The starting design was a 126-residue nanobody directed at a surface antigen domain-containing protein from Pigmentiphaga.

Target sequence, which may be one domain of the protein: MKKLVLALGLAGCCTSAFAQPQSAPTREEATQALQNAMQREIQTMNDRQGFDGPAATGVAKSLQVRSLDNCQATGGQGVVCDVTTSADVRGSRREGVNRYEFYQQAGRWEARLPAS

Starting nanobody: QVQLQESGGGLVQAGGSLRLSCAASGGTSRLGNMAWFRQAPGKAREFAAGIDLFPGLTDYEDSVKGRFTISRDNAKNTMYLQMNSLKPEDTAVYYCAALSVLDISPVRKPSGFQYWGKGTQVTVSS

Co-folded model of the target and the binder:
Amino acid sequence: MKKLVLALGLAGCCTSAFAQPQSAPTREEATQALQNAMQREIQTMNDRQGFDGPAATGVAKSLQVRSLDNCQATGGQGVVCDVTTSADVRGSRREGVNRYEFYQQAGRWEARLPAS
Amino acid sequence: QVQLQESGGGLVQAGGSLRLSCAASGGTSRLGNMAWFRQAPGKAREFAAGIDLFPGLTDYEDSVKGRFTISRDNAKNTMYLQMNSLKPEDTAVYYCAALSVLDISPVRKPSGFQYWGKGTQVTVSS
Repeated sequence: MKKLVLALGLAGCCTSAFAQPQSAPTREEATQALQNAMQREIQTMNDRQGFDGPAATGVAKSLQVRSLDNCQATGGQGVVCDVTTSADVRGSRREGVNRYEFYQQAGRWEARLPAS
Repeated sequence: QVQLQESGGGLVQAGGSLRLSCAASGGTSRLGNMAWFRQAPGKAREFAAGIDLFPGLTDYEDSVKGRFTISRDNAKNTMYLQMNSLKPEDTAVYYCAALSVLDISPVRKPSGFQYWGKGTQVTVSS
């Protein structure tokens, strides 16, 4: 009797250690997703005249998610959140808020701008 | 063709507030960087505030930091400039500017922008 109660308790406690892990990324997961998304965008722009790829890469690598707010499911497996970010730009820490869609692909969180 | 239309300018007493809007219409692609420039009488058009599309970072000219707040609503293709604690030195025509391509580094030069509004007058009386 006591052994079964203990096993059931552990099984119940092992689900969803994160606040709604199926519905939204953590700050760290969102940071990685946005950094990766920015680097993909930078690659599409590297041959554009006047584009400073190294500077843009520096901004992307310094980016951190400060908060995710007002997260809403998209009806698929994605979630759209108001995301506060900060990054270093030319030696100054700058902050911004934007809406991003987060979704999982190949076992990791990805980010993109929401569809219009 | 992308068209930009400013609104919200006017006459206000020193210490007051105004909120400018820039609505974008036309075109087939998302606007990347957007910015507000201003031109006082007899002066060159100068950067005031900018915001990128991705990741949405803001940039301010030193004289407006802490008083002006730029924001955008990408669903409406609209950018805003909240101007608080206005001074007579803020008197200018304010222009909305935009790029159609993404540029993650903030752009401060007028020559870096493709599209321009016609401007809205802001007058701050002492």

Residues are numbered sequentially along each chain, without an antibody numbering scheme. All structures and binding changes here were computed rather than measured, and reflect how a prediction judged each variant's interface.

The nanobody sat on the target mainly through two loops. In CDR2, Phe54 lay against the target's helical residues Leu34, Ala37, Met38 and Glu41, while its neighbours followed a target strand from Arg94 to Tyr100. In CDR3, Leu102 and Ile104 covered a helical surface around the target's Met45. Each design was compared with the baseline, meaning the best design up to that point.

## Design 1: L102W

The first replacement put tryptophan in place of CDR3's Leu102, which rested on the target's Glu41 and Met45. After L102W, the predicted affinity for the target was higher.

Trp102 kept the contact with Met45 and reached the target's Met38, Phe51 and Ala56, while the binder's Ile104 gave up Met38. The broad indole ring probably covered this hydrophobic patch more fully than leucine could. L102W entered the baseline.

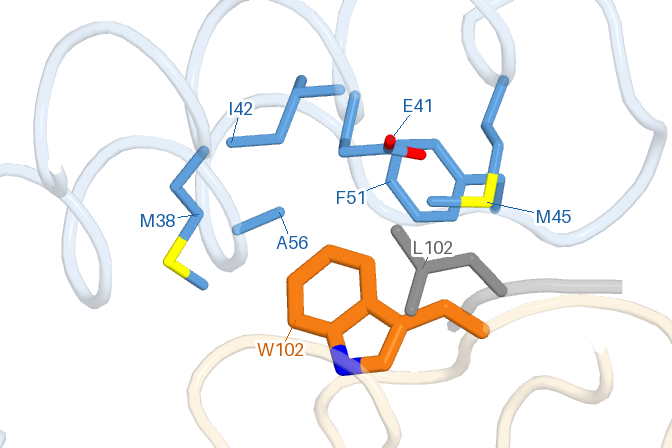
L102W beside target Met38, Met45, Phe51 and Ala56, with the old side chain gray, the new one orange and target residues blue. Only one of the repeated predictions is pictured each time, with dashes for its possible hydrogen bonds; the text goes by what most predictions agree on, which may be fewer bonds.

## Design 2: F54N, G56F, S105E

In the baseline, Phe54 nestled against the target's Ala37, Met38, Tyr100 and Leu113. Gly56 grazed the target strand, and Ser105 hydrogen-bonded to target Arg90. Upon these replacements, the complex was predicted to form far less readily.

No reliable binding position emerged. Losing an aromatic ring or crowding the strand with a new one could each have hurt, but their effects could not be separated.

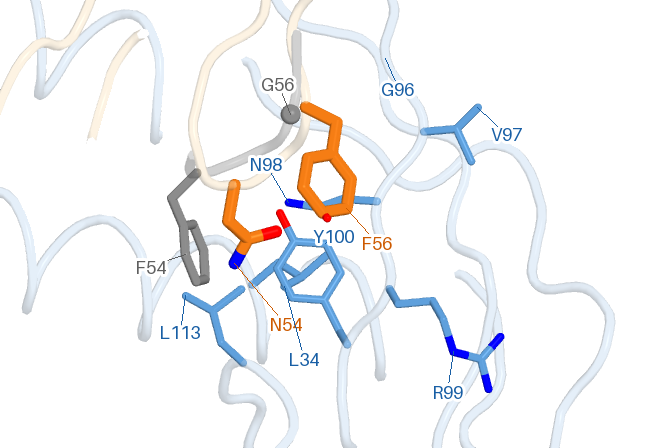
F54N and G56F, laid onto the earlier design's pose, near target Val97, Asn98, Tyr100 and Leu113.

## Design 3: R30Q, F54L, I104L

This design changed all three CDRs. Arg30 had formed a salt bridge with target Glu41, Phe54 had sat by target Met38 and Tyr100, and Ile104 had touched target Ala55, Ala56 and Val59. Predicted affinity was sharply reduced.

The nanobody could not be placed with confidence. Both new leucines preserved hydrophobic character, so side-chain shape or the lost charge may have mattered.

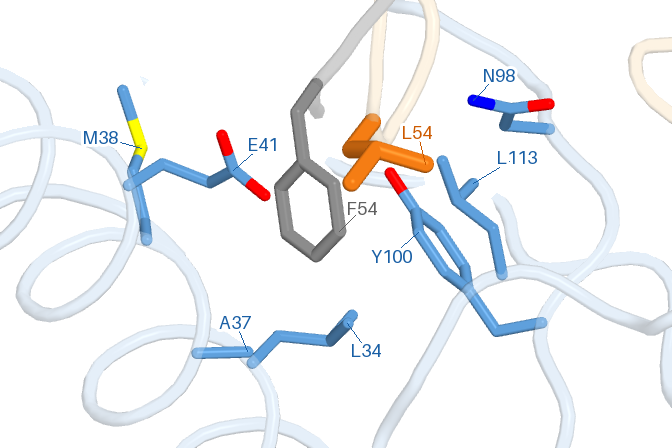
F54L, laid onto the earlier design's pose, among target Ala37, Met38, Tyr100 and Leu113.

## Design 4: M34V, P55L, W102L

The binder's Met34 had no consistent target contact. Pro55 touched target Met38 and Leu63 and hydrogen-bonded through its backbone to Tyr100, while Trp102 covered the hydrophobic patch. Together, the replacements likely left complex formation about the same, and the baseline stood.

Leu102 returned to target Glu41 and Met45. In CDR2, Phe54's backbone gained hydrogen bonds to target Asn98 and Tyr100, while Thr58 lost its bonds to target Glu95. A gain in one loop may have offset a loss in the other.

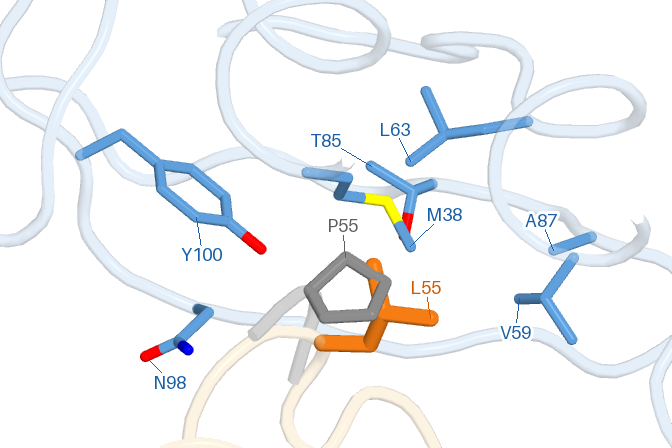
P55L near target Met38, Leu63, Asn98 and Tyr100.

## Design 5: L57I, D59S, S105T

Leu57 lay against the target's Ala87, Arg94 and Glu95, Asp59 brushed that same arginine, and Ser105 bonded to target Arg90. The variant was predicted to bind far less strongly than the baseline.

There was no dependable pose to inspect. Removing a negative charge near target Arg94 was one plausible cost, and adding two beta-branched side chains, which restrict the backbone, was another.

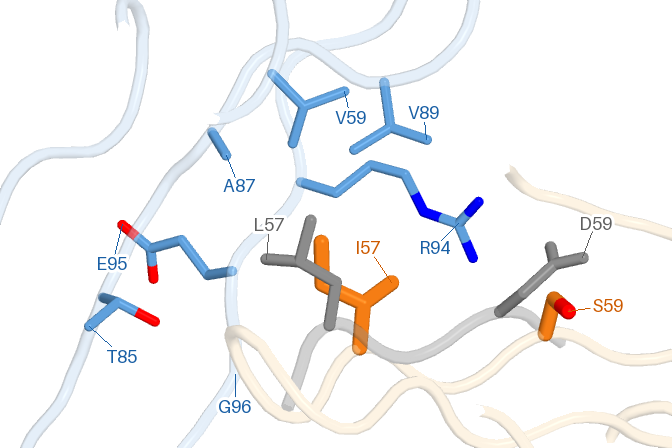
L57I and D59S near target Ala87, Arg94 and Glu95.

## Design 6: F54Y

This replacement added a hydroxyl to the Phe54 ring, which touched target Ala37, Met38, Tyr100 and Leu113. For the F54Y variant, modelled affinity fell relative to the baseline.

Tyr54 made a hydrogen bond to the backbone of target Leu113 and touched Glu41, but lost Met38. The new bond apparently did not repay the cost of fitting a polar group into a largely hydrophobic site.

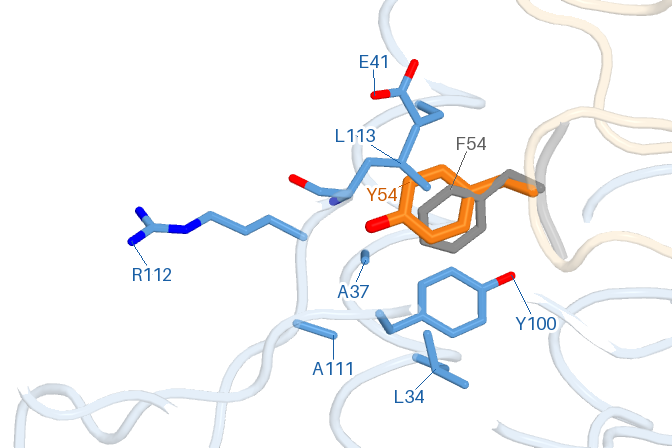
F54Y among target Ala37, Glu41, Tyr100 and Leu113.

## Design 7: F54L

Here leucine alone replaced the ring beside target Met38 and Tyr100. After F54L, the expected affinity was much lower.

The prediction settled on no trustworthy arrangement. This replacement was therefore sufficient to cause a loss like that of design 3. Taken with the tyrosine result, it suggested that the site needed a large, flat, nonpolar side chain.

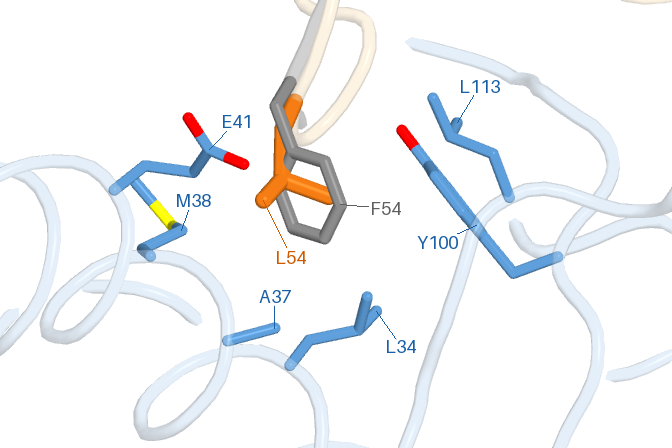
F54L among target Ala37, Met38, Tyr100 and Leu113.

## Design 8: L57I, W102L, P106G

Leu57 contacted target Ala87, Arg94 and Glu95, Trp102 spanned the patch around target Phe51, and Pro106 skimmed target Val89 and Arg94. With all three replaced, the complex was predicted to form less readily.

Ile57 retained only target Arg94, Leu102 retained only target Met45, and the binder's Ser105 lost its bond to Arg90. Thinner packing and a more flexible CDR3 may both have contributed.

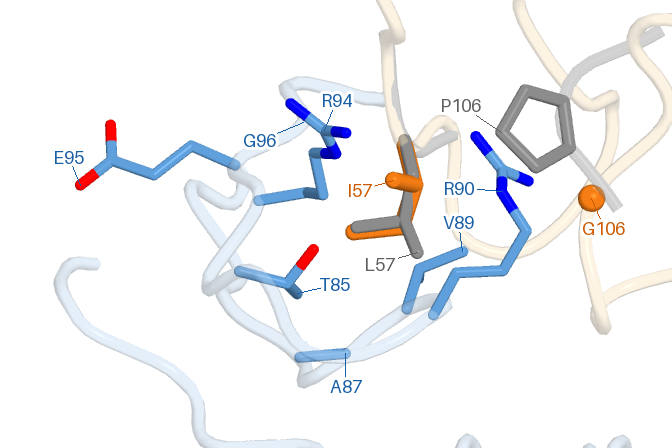
L57I and P106G near target Val89, Arg90, Arg94 and Glu95.

## Design 9: P55L

Pro55, which touched target Met38 and Leu63 and bonded to Tyr100, was now replaced by itself. P55L likely favored complex formation, and it joined the baseline.

Leu55 gave up those contacts but formed a backbone-to-backbone hydrogen bond with target Val97. Phe54's backbone gained bonds to target Asn98 and Tyr100, and framework Ala75 met target Pro114, although Thr58 lost its bonds to target Glu95. Proline lacks a backbone NH and constrains the chain, so removing it probably let CDR2 pair differently with the strand. This also supported the idea of offsetting effects in design 4.

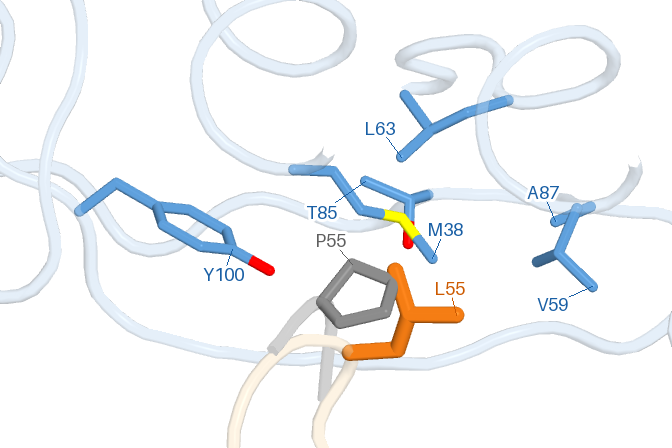
P55L beside target Met38, Leu63, Thr85 and Tyr100.

## Design 10: L55P, L57V, S100T

Leu55 paired with target Val97, Leu57 leaned on target Arg94 and Glu95, and Ser100 lightly touched target Met45 and Arg48. Computed affinity after these replacements was greatly reduced.

No convincing pose remained. Proline would have removed the backbone NH at position 55, but earlier designs had docked with it, so the other replacements probably added to the damage.

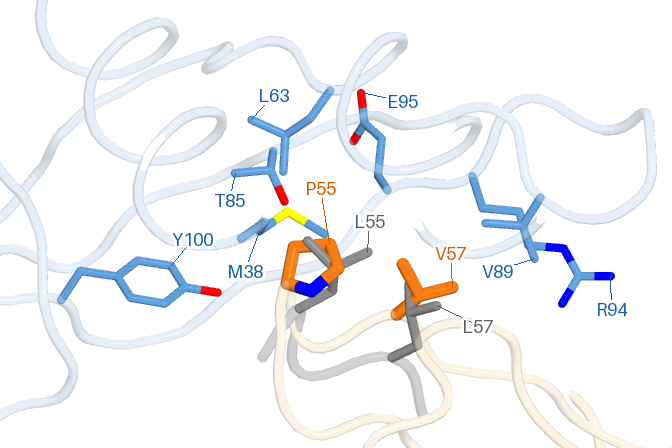
L55P and L57V near target Met38, Leu63, Arg94 and Glu95.

## Design 11: S29R, V101S, S105P

CDR1's Ser29 made no lasting contact. In CDR3, Val101 rested on target Arg48, and Ser105 both touched and hydrogen-bonded to target Arg90. The variant was predicted to bind more strongly than the baseline, and all three replacements were carried forward.

Pro105 lay against target Val89 and Arg90, Ser101 only grazed target Met45 and Arg48, and Arg29 found no steady partner. Elsewhere, Asp59 gained a salt bridge with target Arg94, and Ala75 left target Pro114. Proline may have stiffened CDR3 while adding nonpolar contact, though its contribution was not isolated.

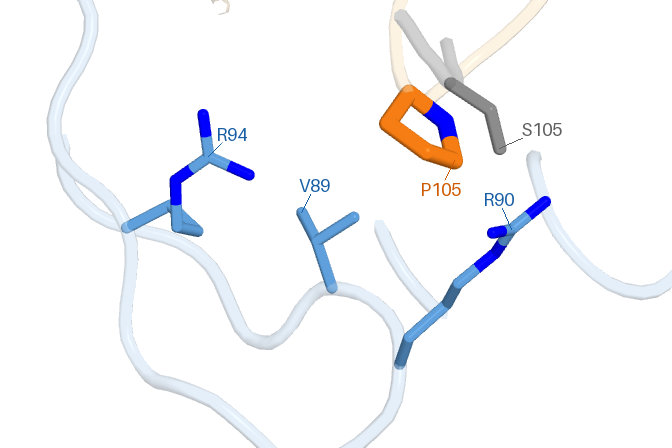
S105P beside target Val89, Arg90 and Arg94.

## Design 12: L53I, F54H, I104R

Leu53 touched target Leu113, Phe54 filled its site by target Met38 and Tyr100, and Ile104 contacted target Val59 and Val89. For this variant, predicted affinity fell steeply.

Ile53 and His54 kept their backbone hydrogen bonds to the strand but lost their packing, and Arg104 only just reached target Gly50. The backbone bonds seemed insufficient once more polar side chains occupied the hydrophobic positions.

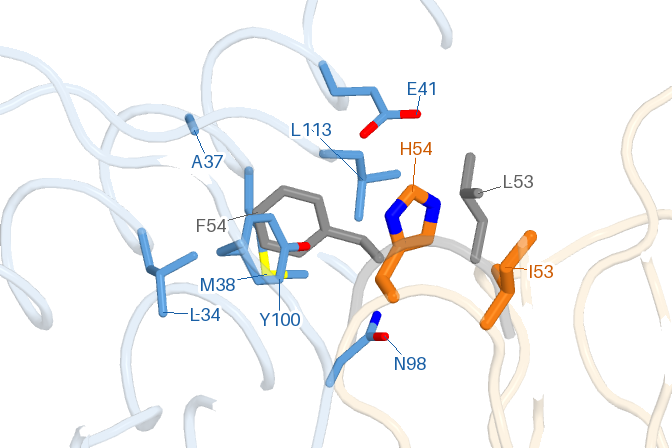
F54H and L53I near target Met38, Asn98, Tyr100 and Leu113.

## Design 13: G112Q

Gly112, late in CDR3, had no regular contact with the target. After G112Q, predicted affinity was about the same, and the baseline was kept.

Gln112 also stayed out of the interface, which probably explained the tolerance, although Pro105 lost its contact with target Val89.

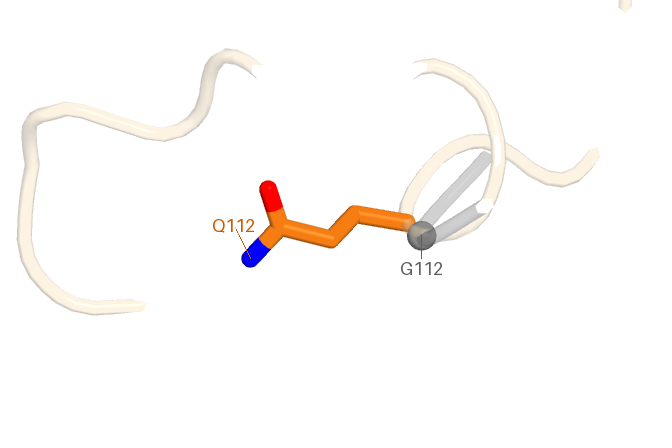
G112Q, with no target residue close enough to be drawn.

## Design 14: L53T

Leu53 met target Leu113 with its side chain and target Asn98 with its backbone. Upon L53T, the complex was expected to form less readily.

Thr53 preserved the backbone hydrogen bond but no longer reached Leu113. In this setting, the shorter, more polar side chain apparently gave up a hydrophobic contact with nothing in return.

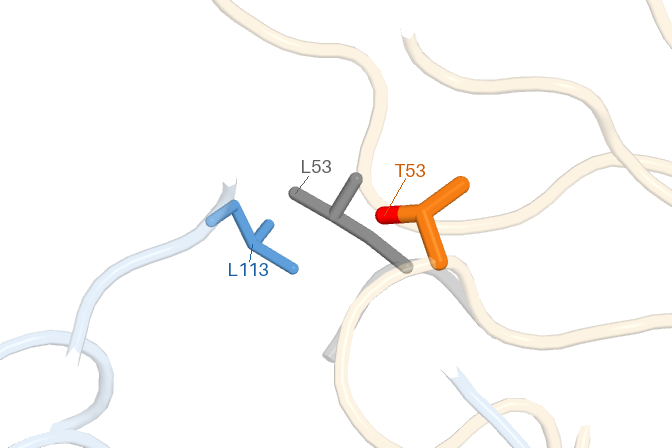
L53T beside target Leu113.

## Design 15: L53T, L57I, G112Q

This design combined the previous two replacements with L57I. Leu53 had touched target Leu113, Leu57 had rested on target Arg94, and Gly112 had lacked a steady partner. Predicted affinity improved, and all three entered the baseline.

Thr53 again kept only its bond to target Asn98, Ile57 stayed on Arg94, and Gln112 remained unengaged. Elsewhere, Arg30 traded its salt bridge with target Glu41 for a hydrogen bond to the backbone of target Pro114, and Trp102 regained target Phe51.

The local contacts did not explain the gain. L53T alone had hurt, G112Q alone had been neutral, and L57I had appeared only in losing combinations, so the replacements may have acted together to adjust the pose.

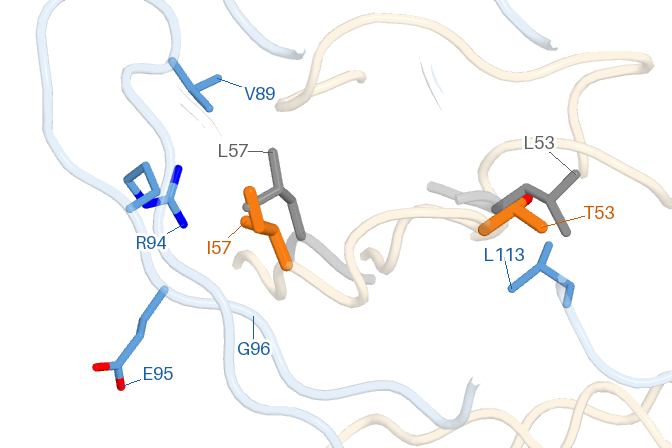
L57I and L53T near target Arg94, Glu95 and Leu113.

## Design 16: S101N, W102L, P106S

Ser101 and the backbone of Trp102 hydrogen-bonded to target Arg48. The tryptophan ring covered target Met38, Met45, Phe51 and Ala56, and Pro106 brushed target Arg90. This combination was predicted to strongly disfavor complex formation.

Asn101 touched target Met45 and Arg48 without the hydrogen bonds, and Leu102 kept only Met45. Ile104 shifted from target Ala55 and Ala56 to Val59, and Arg30 lost its bond to target Pro114. Losing the indole probably contributed, given design 1, but the other replacements may have shared the blame.

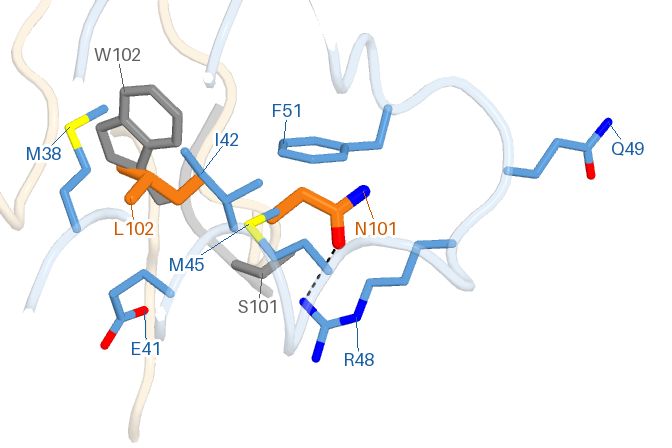
W102L and S101N near target Met38, Met45, Arg48 and Phe51.

## What this target wants from a binder

Design 15 was the best overall, with a confidently modelled interface and far better predicted binding than the start. It carried S29R, L53T, P55L, L57I, V101S, L102W, S105P and G112Q.

Final nanobody: QVQLQESGGGLVQAGGSLRLSCAASGGTRRLGNMAWFRQAPGKAREFAAGIDTFLGITDYEDSVKGRFTISRDNAKNTMYLQMNSLKPEDTAVYYCAALSSWDIPPVRKPSQFQYWGKGTQVTVSS

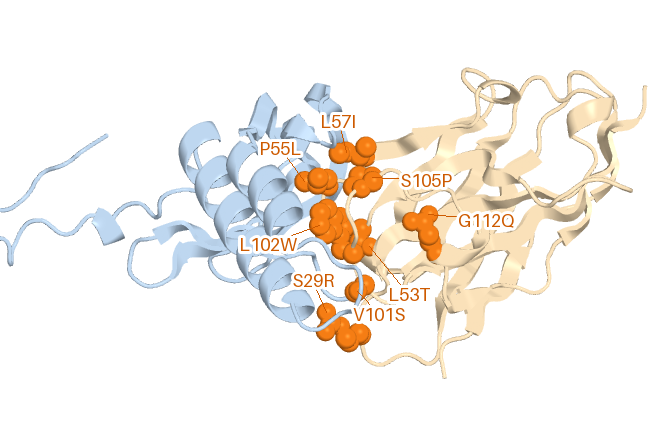
The whole final complex, with the target pale blue, the binder pale orange and side chains that differ from the start as orange spheres.

The predictions favored two aromatic anchors: phenylalanine at binder position 54, against target Leu34, Ala37, Met38, Tyr100 and Leu113, and tryptophan at 102, against target Met38, Met45, Phe51 and Ala56. They also preferred leucine to proline at 55, with the CDR2 backbone hydrogen-bonded to the target strand.

Around those anchors, the favored design engaged the target's arginines, with Ser101 at Arg48, nonpolar Ile104 and Pro105 at Arg90, and Ile57 and acidic Asp59 at Arg94. These preferences were less certain because the positions changed only in combinations.

The predictions argued against smaller or more polar side chains at 54, against shrinking Trp102 and, more tentatively, against a charge at 104. Threonine at 53 was favored only alongside L57I and G112Q, so even a modest replacement needed judging in the design that carried it.